# Design review: a minibinder for a CGGC domain-containing protein

This site asks a binder to handle two kinds of chemistry at once. Nonpolar side chains, which favor burial, lie among lysines and polar loop groups that need either water or a suitable partner. The target is a CGGC domain-containing protein from Eubacteriales, possibly a single domain of it. Nothing here is measured in a lab: both the structures and the verdict on each substitution are computed.

Target sequence: MKRIAMLTCLNATAICSSGGCFKAFNNRDKTFEIYKGEDVELCAFFHCNGCGCDYENDEAFHEKLDRIISMNLDSVHKGVCTFPKGNECEVIKKISERLEKSGVKIIKGTHQ

Starting binder: GLNELVDIGSELVIKKLKKRGVKVMKYMIPDIEYTTAEALKKIIRELNGTDDEDDYEIKHSDEKILEAFENELDDVADIVIANQ

Structure prediction before any mutation:
């Protein structure tokens, strides 16, 4: 059983229902096609701690990241909204690095 | 810089989508900007003569880059539609 999550931009949630990300997962489409023919579980859908927040010192957010790591995920897919104008958000980059150090594979993209 | 080119390129994509009868909603803007940025990076790499995917330093005028982008505009719009 593959265990995965999706990571998207918190600010995008004000205007995006995340429907494209879930549609792609449910159809094993785009970046999720690697799971065709496999048992896969979507364990979490989560975000950064917000633009302008102090990532390093946000204790509650780091507790959330600890909970994500405790799920023993195989992979985390990053939505393209984490790449504003084509460049990775710095907080998302720090989150990705922390997850990678725990053994999680980071995959760029959901529905593209 | 690249952000300004992405802004200009994205407006061109939005106009192309509207001309095709596509209703452009706010939630689509991150996808449009991302697709535009990737196309612009490819054009910049080609103009710089490099195969390095990370080497998209702007060394040419905005006009030259945007002229090349306009030649790709239909393909960029197709990608945006296909990913909806």
């Amino acid at each position: 059983m593959k265990r995965i999550a999706m990571l998207t931009c918190l600010n995008a949630t004000a205007i995006c229902s995340s429907g494209g990300c879930f549609k792609a997962f449910n159809n094993r489409d785009k970046t999720f096609e690697i799971y065709k023919g496999e048992d896969v579980e979507l364990c979490a859908f989560f975000h950064c701690n917000g633009c302008g927040c102090d990532y390093e010192n946000d204790e509650a957010f780091h507790e959330k990241l600890d909970r994500i790591i405790s799920m023993n995920l195989d992979s985390v897919h990053k939505g393209v909204c984490t790449f504003p104008k084509g460049n990775e958000c710095e907080v998302i980059k720090k989150i990705s690095e922390r997850l990678e150090k725990s053994g999680v594979k980071i995959i760029k993209g959901t529905h593209q | 810089g690249l952000n300004e080119l992405v802004d200009i390129g994205s407006e061109l994509v939005i106009k192309k989508l509207k001309k095709r009868g596509v209703k452009v909603m706010k939630y689509m803007i991150p996808d449009i900007e991302y697709t535009t940025a990737e196309a612009l990076k490819k054009i910049i790499r080609e103009l710089n003569g490099t195969d390095d995917e990370d080497d998209y330093e702007i060394k040419h005028s905005d006009e030259k880059i945007l002229e090349a982008f306009e030649n790709e505009l239909d393909d960029v719009a197709d990608i945006v539609i296909a990913n909806q």

The binder begins with N3, V6 and D7 of helix 1 gathered around target K85. Helix 2 runs across the site, and N83 of helix 3 meets the target's C-terminal end. Each variant is made from the template, meaning the best design so far, and compared with it.

## 1. P30A and A82P

Binder P30, in helix 2, rests on target C81, while A82 in helix 3 only grazes target K30. Together, P30A and A82P are predicted to leave the binder holding the target far less tightly, so the template stays.

No reliable binding arrangement emerges. Alanine offers less packing surface and a new proline may disrupt helix 3, but the two effects cannot be separated.

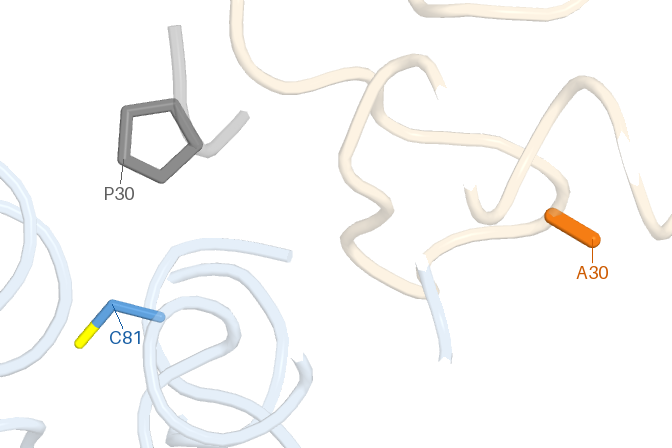
P30A near target C81, overlaid on the template's pose, with the old side chain gray, the new one orange and the target blue. The close-ups each come from a single predicted structure, whose polar contacts are dashed; a bond that most other predictions lack is treated as absent in the text.

## 2. Y34D and A82W

Binder Y34, in helix 2, lies against target V80, F83, K108 and Q112 and hydrogen bonds to K108. Binder A82 sits at the fringe, by target K30. The computed outcome of Y34D with A82W is a greatly destabilized complex, and neither is kept.

The variant cannot be placed with confidence. Aspartate plausibly puts a charge where a ring covered nonpolar surface, although the bulky tryptophan could also interfere.

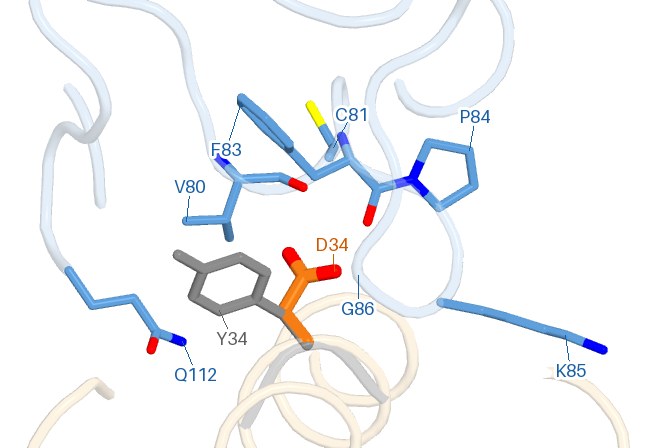
Y34D overlaid on the template's pose, with target residues including V80, F83 and Q112.

## 3. E33Y

E33, in binder helix 2, leans on target K85. The E33Y substitution decreases the binder's predicted affinity and is dropped.

Tyrosine still packs against that lysine. The likely cost is the loss of a negative charge near its ammonium group, even though the glutamate forms no salt bridge with it.

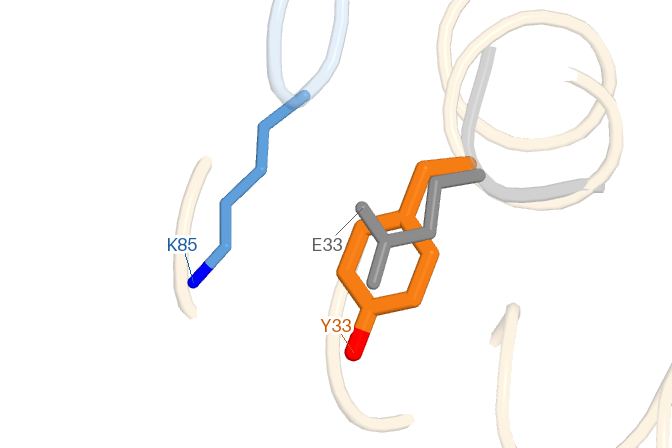
E33Y beside target K85.

## 4. P30Q and K41E

In helix 2, P30 contacts target C81 and K41 hydrogen bonds to the backbone of target G86. Once P30Q and K41E are in the sequence, modelled affinity is much lower. The template is unchanged.

There is no trustworthy pose to inspect. Glutamine brings a polar amide to a nonpolar contact, and glutamate cannot donate a hydrogen bond as lysine does, so either may be responsible.

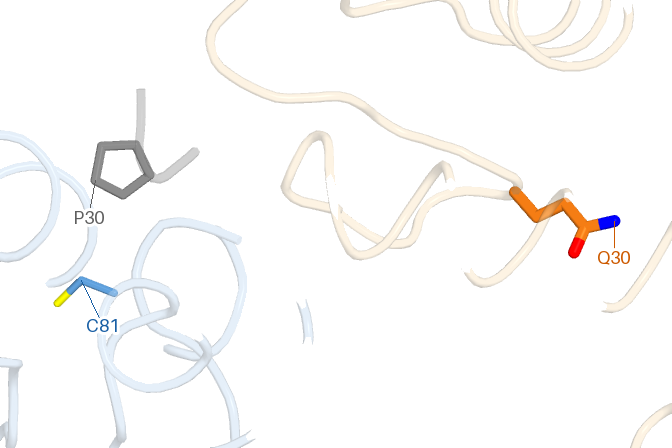
P30Q overlaid on the template's pose, next to target C81.

## 5. V6I and Q84Y

Binder V6, in helix 1, sits against target K85, and the terminal Q84 brushes target K23. Given V6I and Q84Y, the variant is expected to fall short of the template in binding, and it is set aside.

Both new residues make much the same contacts as the old, but binder N83 loses its backbone hydrogen bond to target H111. Extra bulk at either position may shift the binder's end.

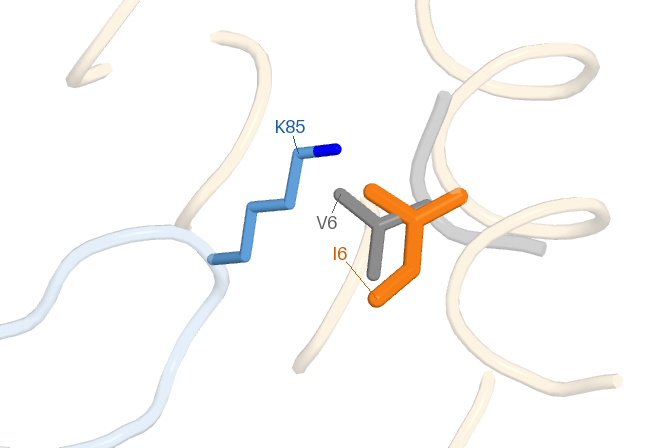
V6I beside target K85.

## 6. Y27F and P30I

Along helix 2, Y27 touches target C16 and P30 touches target C81. Y27F and P30I are predicted to leave binding about as tight as before, so the template stands.

F27 keeps target C16 and adds I15, while I30 covers target A12, I15 and C81. Binder K26 also reaches target I15, but the N83 backbone bond to target H111 disappears. The wider nonpolar contact may be offset by that loss.

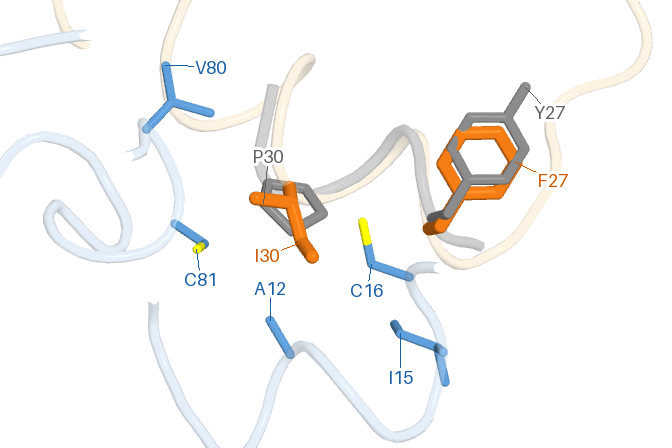
P30I and Y27F with target A12, I15, C16, V80 and C81.

## 7. L2F and K26R

L2 in helix 1 is just within reach of target N87, as K26 in helix 2 is of target I15. The modelled outcome of L2F with K26R is a more stable complex, and this variant becomes the template.

R26 now lies against target I15, F2 only skims target K85 and N87, and binder loop residue Y56 gains a hydrogen bond to N87. Arginine's longer reach or the new bond could explain the gain, but neither substitution is tested alone.

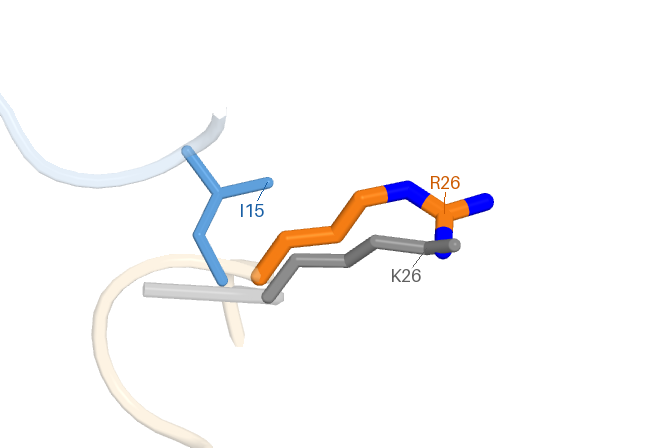
K26R beside target I15.

## 8. N3T and K41V

Binder N3 rests on target K85, while K41 both packs against target G86 and bonds to its backbone. N3T and K41V sharply decrease the binder's predicted affinity and are discarded.

T3 hardly reaches the lysine, and V41 has no stable target contact. Hydrogen bonds from binder D31 to target Q112 and binder Y56 to target N87 also go. These short, branched side chains probably cannot hold the target loop as their predecessors do.

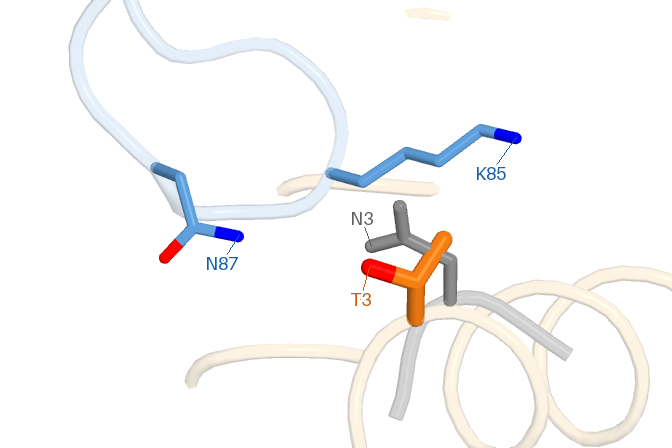
N3T with target K85 and N87.

## 9. V6M

V6 provides a compact contact between helix 1 and target K85. With V6M in place, computed affinity is lower, so valine stays.

M6 still meets the lysine. Binder E33 gains a hydrogen bond to the target K85 backbone, and binder E38 a salt bridge to target K108. However, binder N3 and K41 lose their packing on target K85 and G86, and Y56 loses its bond to target N87. The longer side chain seems to rearrange the loop contacts at a net cost.

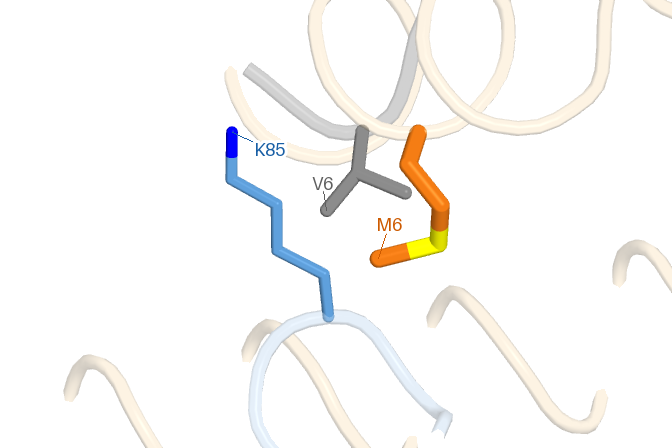
V6M beside target K85.

## 10. P30Q and Y34R

Binder P30 sits on target C81, and Y34 spans target V80, F83 and K108, hydrogen bonding to the last. Given P30Q and Y34R, binding is expected to fall far short of the template's, and both are rejected.

The binder finds no convincing placement. Both substitutions make nonpolar contacts more polar, and arginine may also be repelled by target K108.

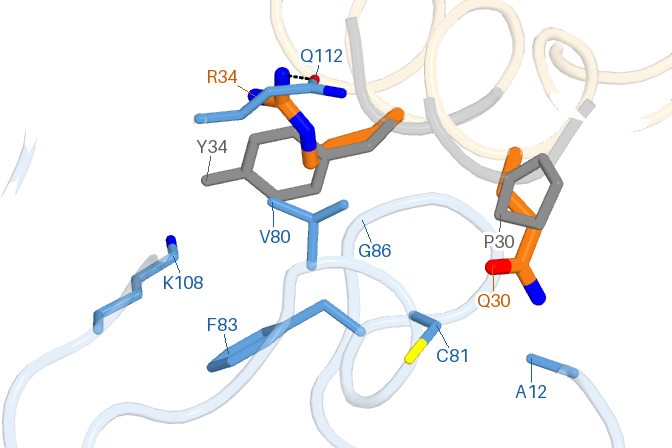
Y34R and P30Q with target residues including V80, C81, F83 and K108.

## 11. D7M and Q84F

D7 in helix 1 forms a salt bridge with target K85, whereas binder Q84 scarcely meets target K23. D7M and Q84F are predicted to leave binding far weaker, and the template is retained.

The modelled complex is too uncertain to read contacts from. Losing the charge pair is the simplest explanation, though a contribution from F84 cannot be excluded.

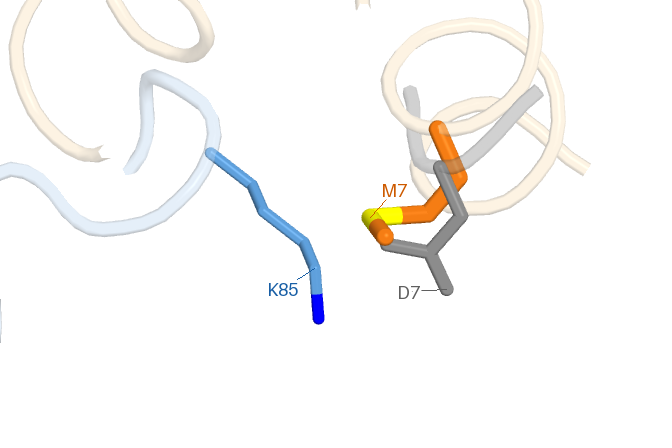
D7M beside target K85.

## 12. P30F

Binder P30 packs only against target C81. The computed outcome of P30F is a more stable complex, and the substitution joins the template.

F30 covers target A12, I15 and C81. The gain comes although binder R26 and E33 stop packing on target I15 and K85, and N83 loses a hydrogen bond to target Q112. The ring likely buries this nonpolar patch well. Isoleucine reaches the same residues in variant 6 without a net gain, so shape may matter, although Y27F clouds that comparison.

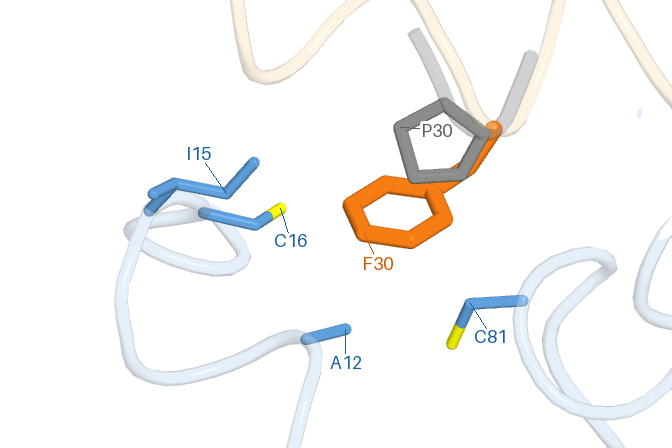
P30F with target A12, I15, C16 and C81.

## 13. Y34H

Binder Y34 contacts target V80, F83, K108 and Q112, with a hydrogen bond to K108. Y34H decreases the binder's predicted affinity, so tyrosine remains.

H34 keeps target V80 and hydrogen bonds to Q112, but gives up F83 and K108. The smaller, more polar ring apparently cannot span this part of the target.

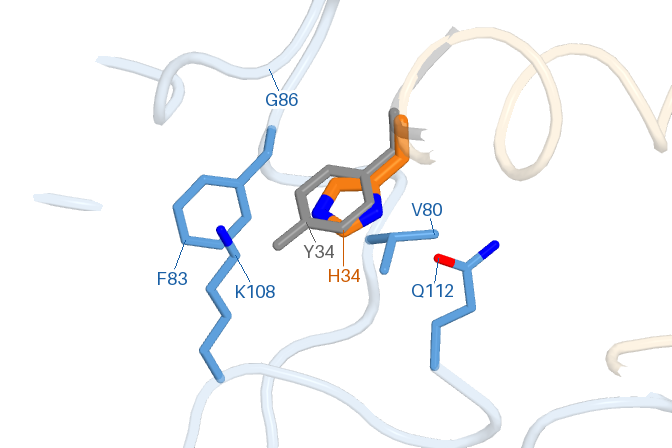
Y34H with target V80, F83, G86, K108 and Q112.

## 14. D31Q and A37G

In helix 2, D31 hydrogen bonds to target H111 and Q112, and A37 lightly touches target K85 and G86. Once D31Q and A37G are in the sequence, modelled affinity is higher. Both enter the template.

Q31 packs against target H111 and keeps a bond to Q112, while G37 remains marginal. Binder E33 regains target K85, and Y34 extends to target G86. Neutral glutamine may suit the target's C-terminus, or glycine may let the loop approach, and the credit cannot be divided.

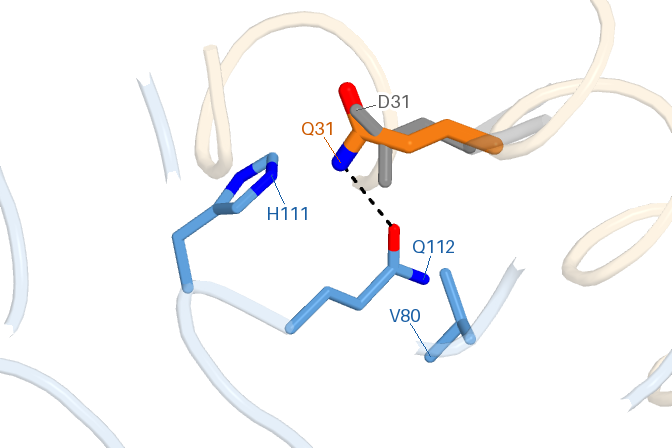
D31Q with target V80, H111 and Q112.

## 15. N3Q and A82V

Binder N3 lies against target K85, and A82 makes glancing contact with target K30. Given N3Q and A82V, the variant is expected to bind far less well than the template and is not kept.

Q3 still meets the lysine, V82 makes a backbone hydrogen bond to target K30, and binder K41 bonds to target N87. Binder Y34 loses target G86. These contacts do not explain so large a drop.

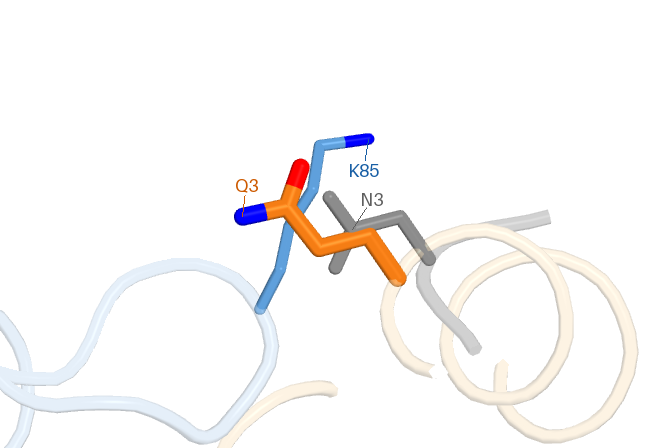
N3Q beside target K85.

## 16. V6Q and N83L

Binder V6 touches target K85. Binder N83 hydrogen bonds to target K30, makes a backbone bond to H111 and rests on Q112. V6Q and N83L are predicted to leave the target much less tightly bound, so the template holds.

Q6 retains the lysine contact, but L83 keeps only its packing on target Q112. Binder N3 loses target K85 and Q31 its bond to target Q112, while R26 regains target I15. Leucine's lack of a polar group probably matters, as may the longer side chain at position 6.

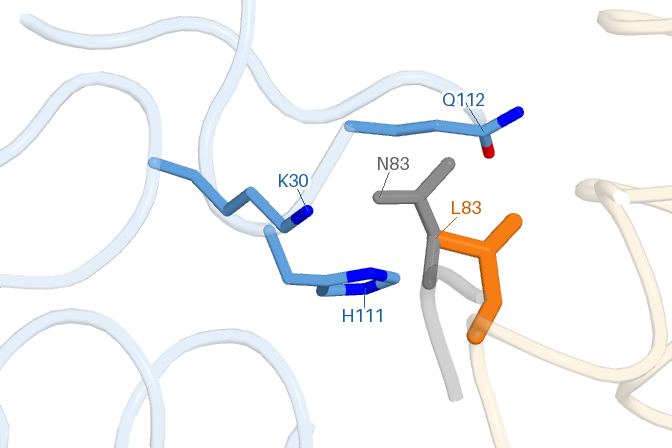
N83L with target K30, H111 and Q112.

## 17. Y34I and N83Y

Binder Y34 now covers target V80, F83, G86, K108 and Q112, and N83 ties helix 3 to target K30, H111 and Q112. The predicted outcome of Y34I with N83Y is a severely destabilized complex, and neither is adopted.

No dependable pose results. Isoleucine lacks tyrosine's reach and its hydroxyl for bonding to target K108, while a large ring may not fit where the asparagine sits.

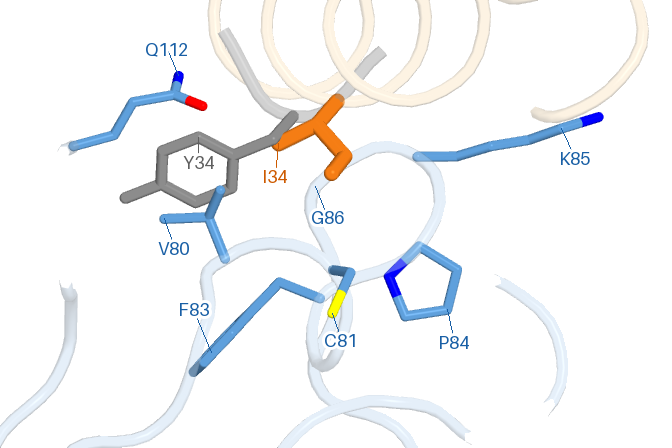
Y34I with target residues including V80, F83, G86 and Q112.

## 18. Q31M and E33W

Binder Q31 lies on target H111 and bonds to Q112, and E33 flanks target K85. Q31M and E33W greatly decrease the binder's computed affinity and are left out.

M31 packs against target Q112 without the hydrogen bond or the H111 contact, and W33 still touches target K85. The likely fault is trading polar complementarity for bulk, echoing E33Y.

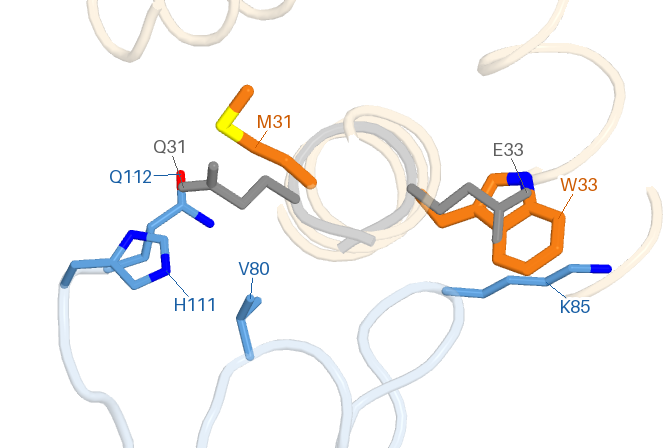
Q31M and E33W with target V80, K85, H111 and Q112.

## The resulting design

Variant 14 is the best overall. It carries L2F, K26R, P30F, D31Q and A37G, has a confidently modelled interface, and is predicted to bind far better than the starting binder.

Final binder: GFNELVDIGSELVIKKLKKRGVKVMRYMIFQIEYTTGEALKKIIRELNGTDDEDDYEIKHSDEKILEAFENELDDVADIVIANQ

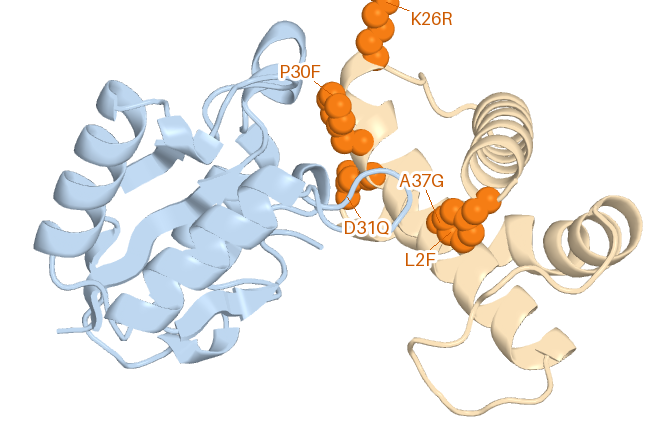
The final complex, with the target pale blue, the binder pale orange and side chains that differ from the start as orange spheres.

## What this target wants from a binder

The predictions favor aromatic side chains at binder positions 30 and 34. Phenylalanine at 30 covers target A12, I15 and C81, and is the only gain traced to a single substitution. Tyrosine at 34 spans target V80 and F83 and bonds to K108. Histidine there does worse, as do paired variants containing aspartate, arginine or isoleucine.

Around target K85, they favor acidic D7 and E33, compact V6 and the short amide of N3. Aromatics at binder position 33 and larger residues at 6 are disfavored even though they still touch the lysine.

Elsewhere they favor hydrogen bonding groups: binder K41 for the backbone of target G86, Y56 for target N87, Q31 and T35 for target Q112, and N83 for target K30 and H111. Binder F2 with R26, and Q31 with G37, are supported only as pairs.

Paired substitutions also argue, less directly, against alanine or glutamine at binder position 30, nonpolar replacements at 7, 31, 41 or 83, and extra bulk at 82 or 84. Overall, the predictions favor covering the target's nonpolar patch while keeping the charges and hydrogen bonds around it.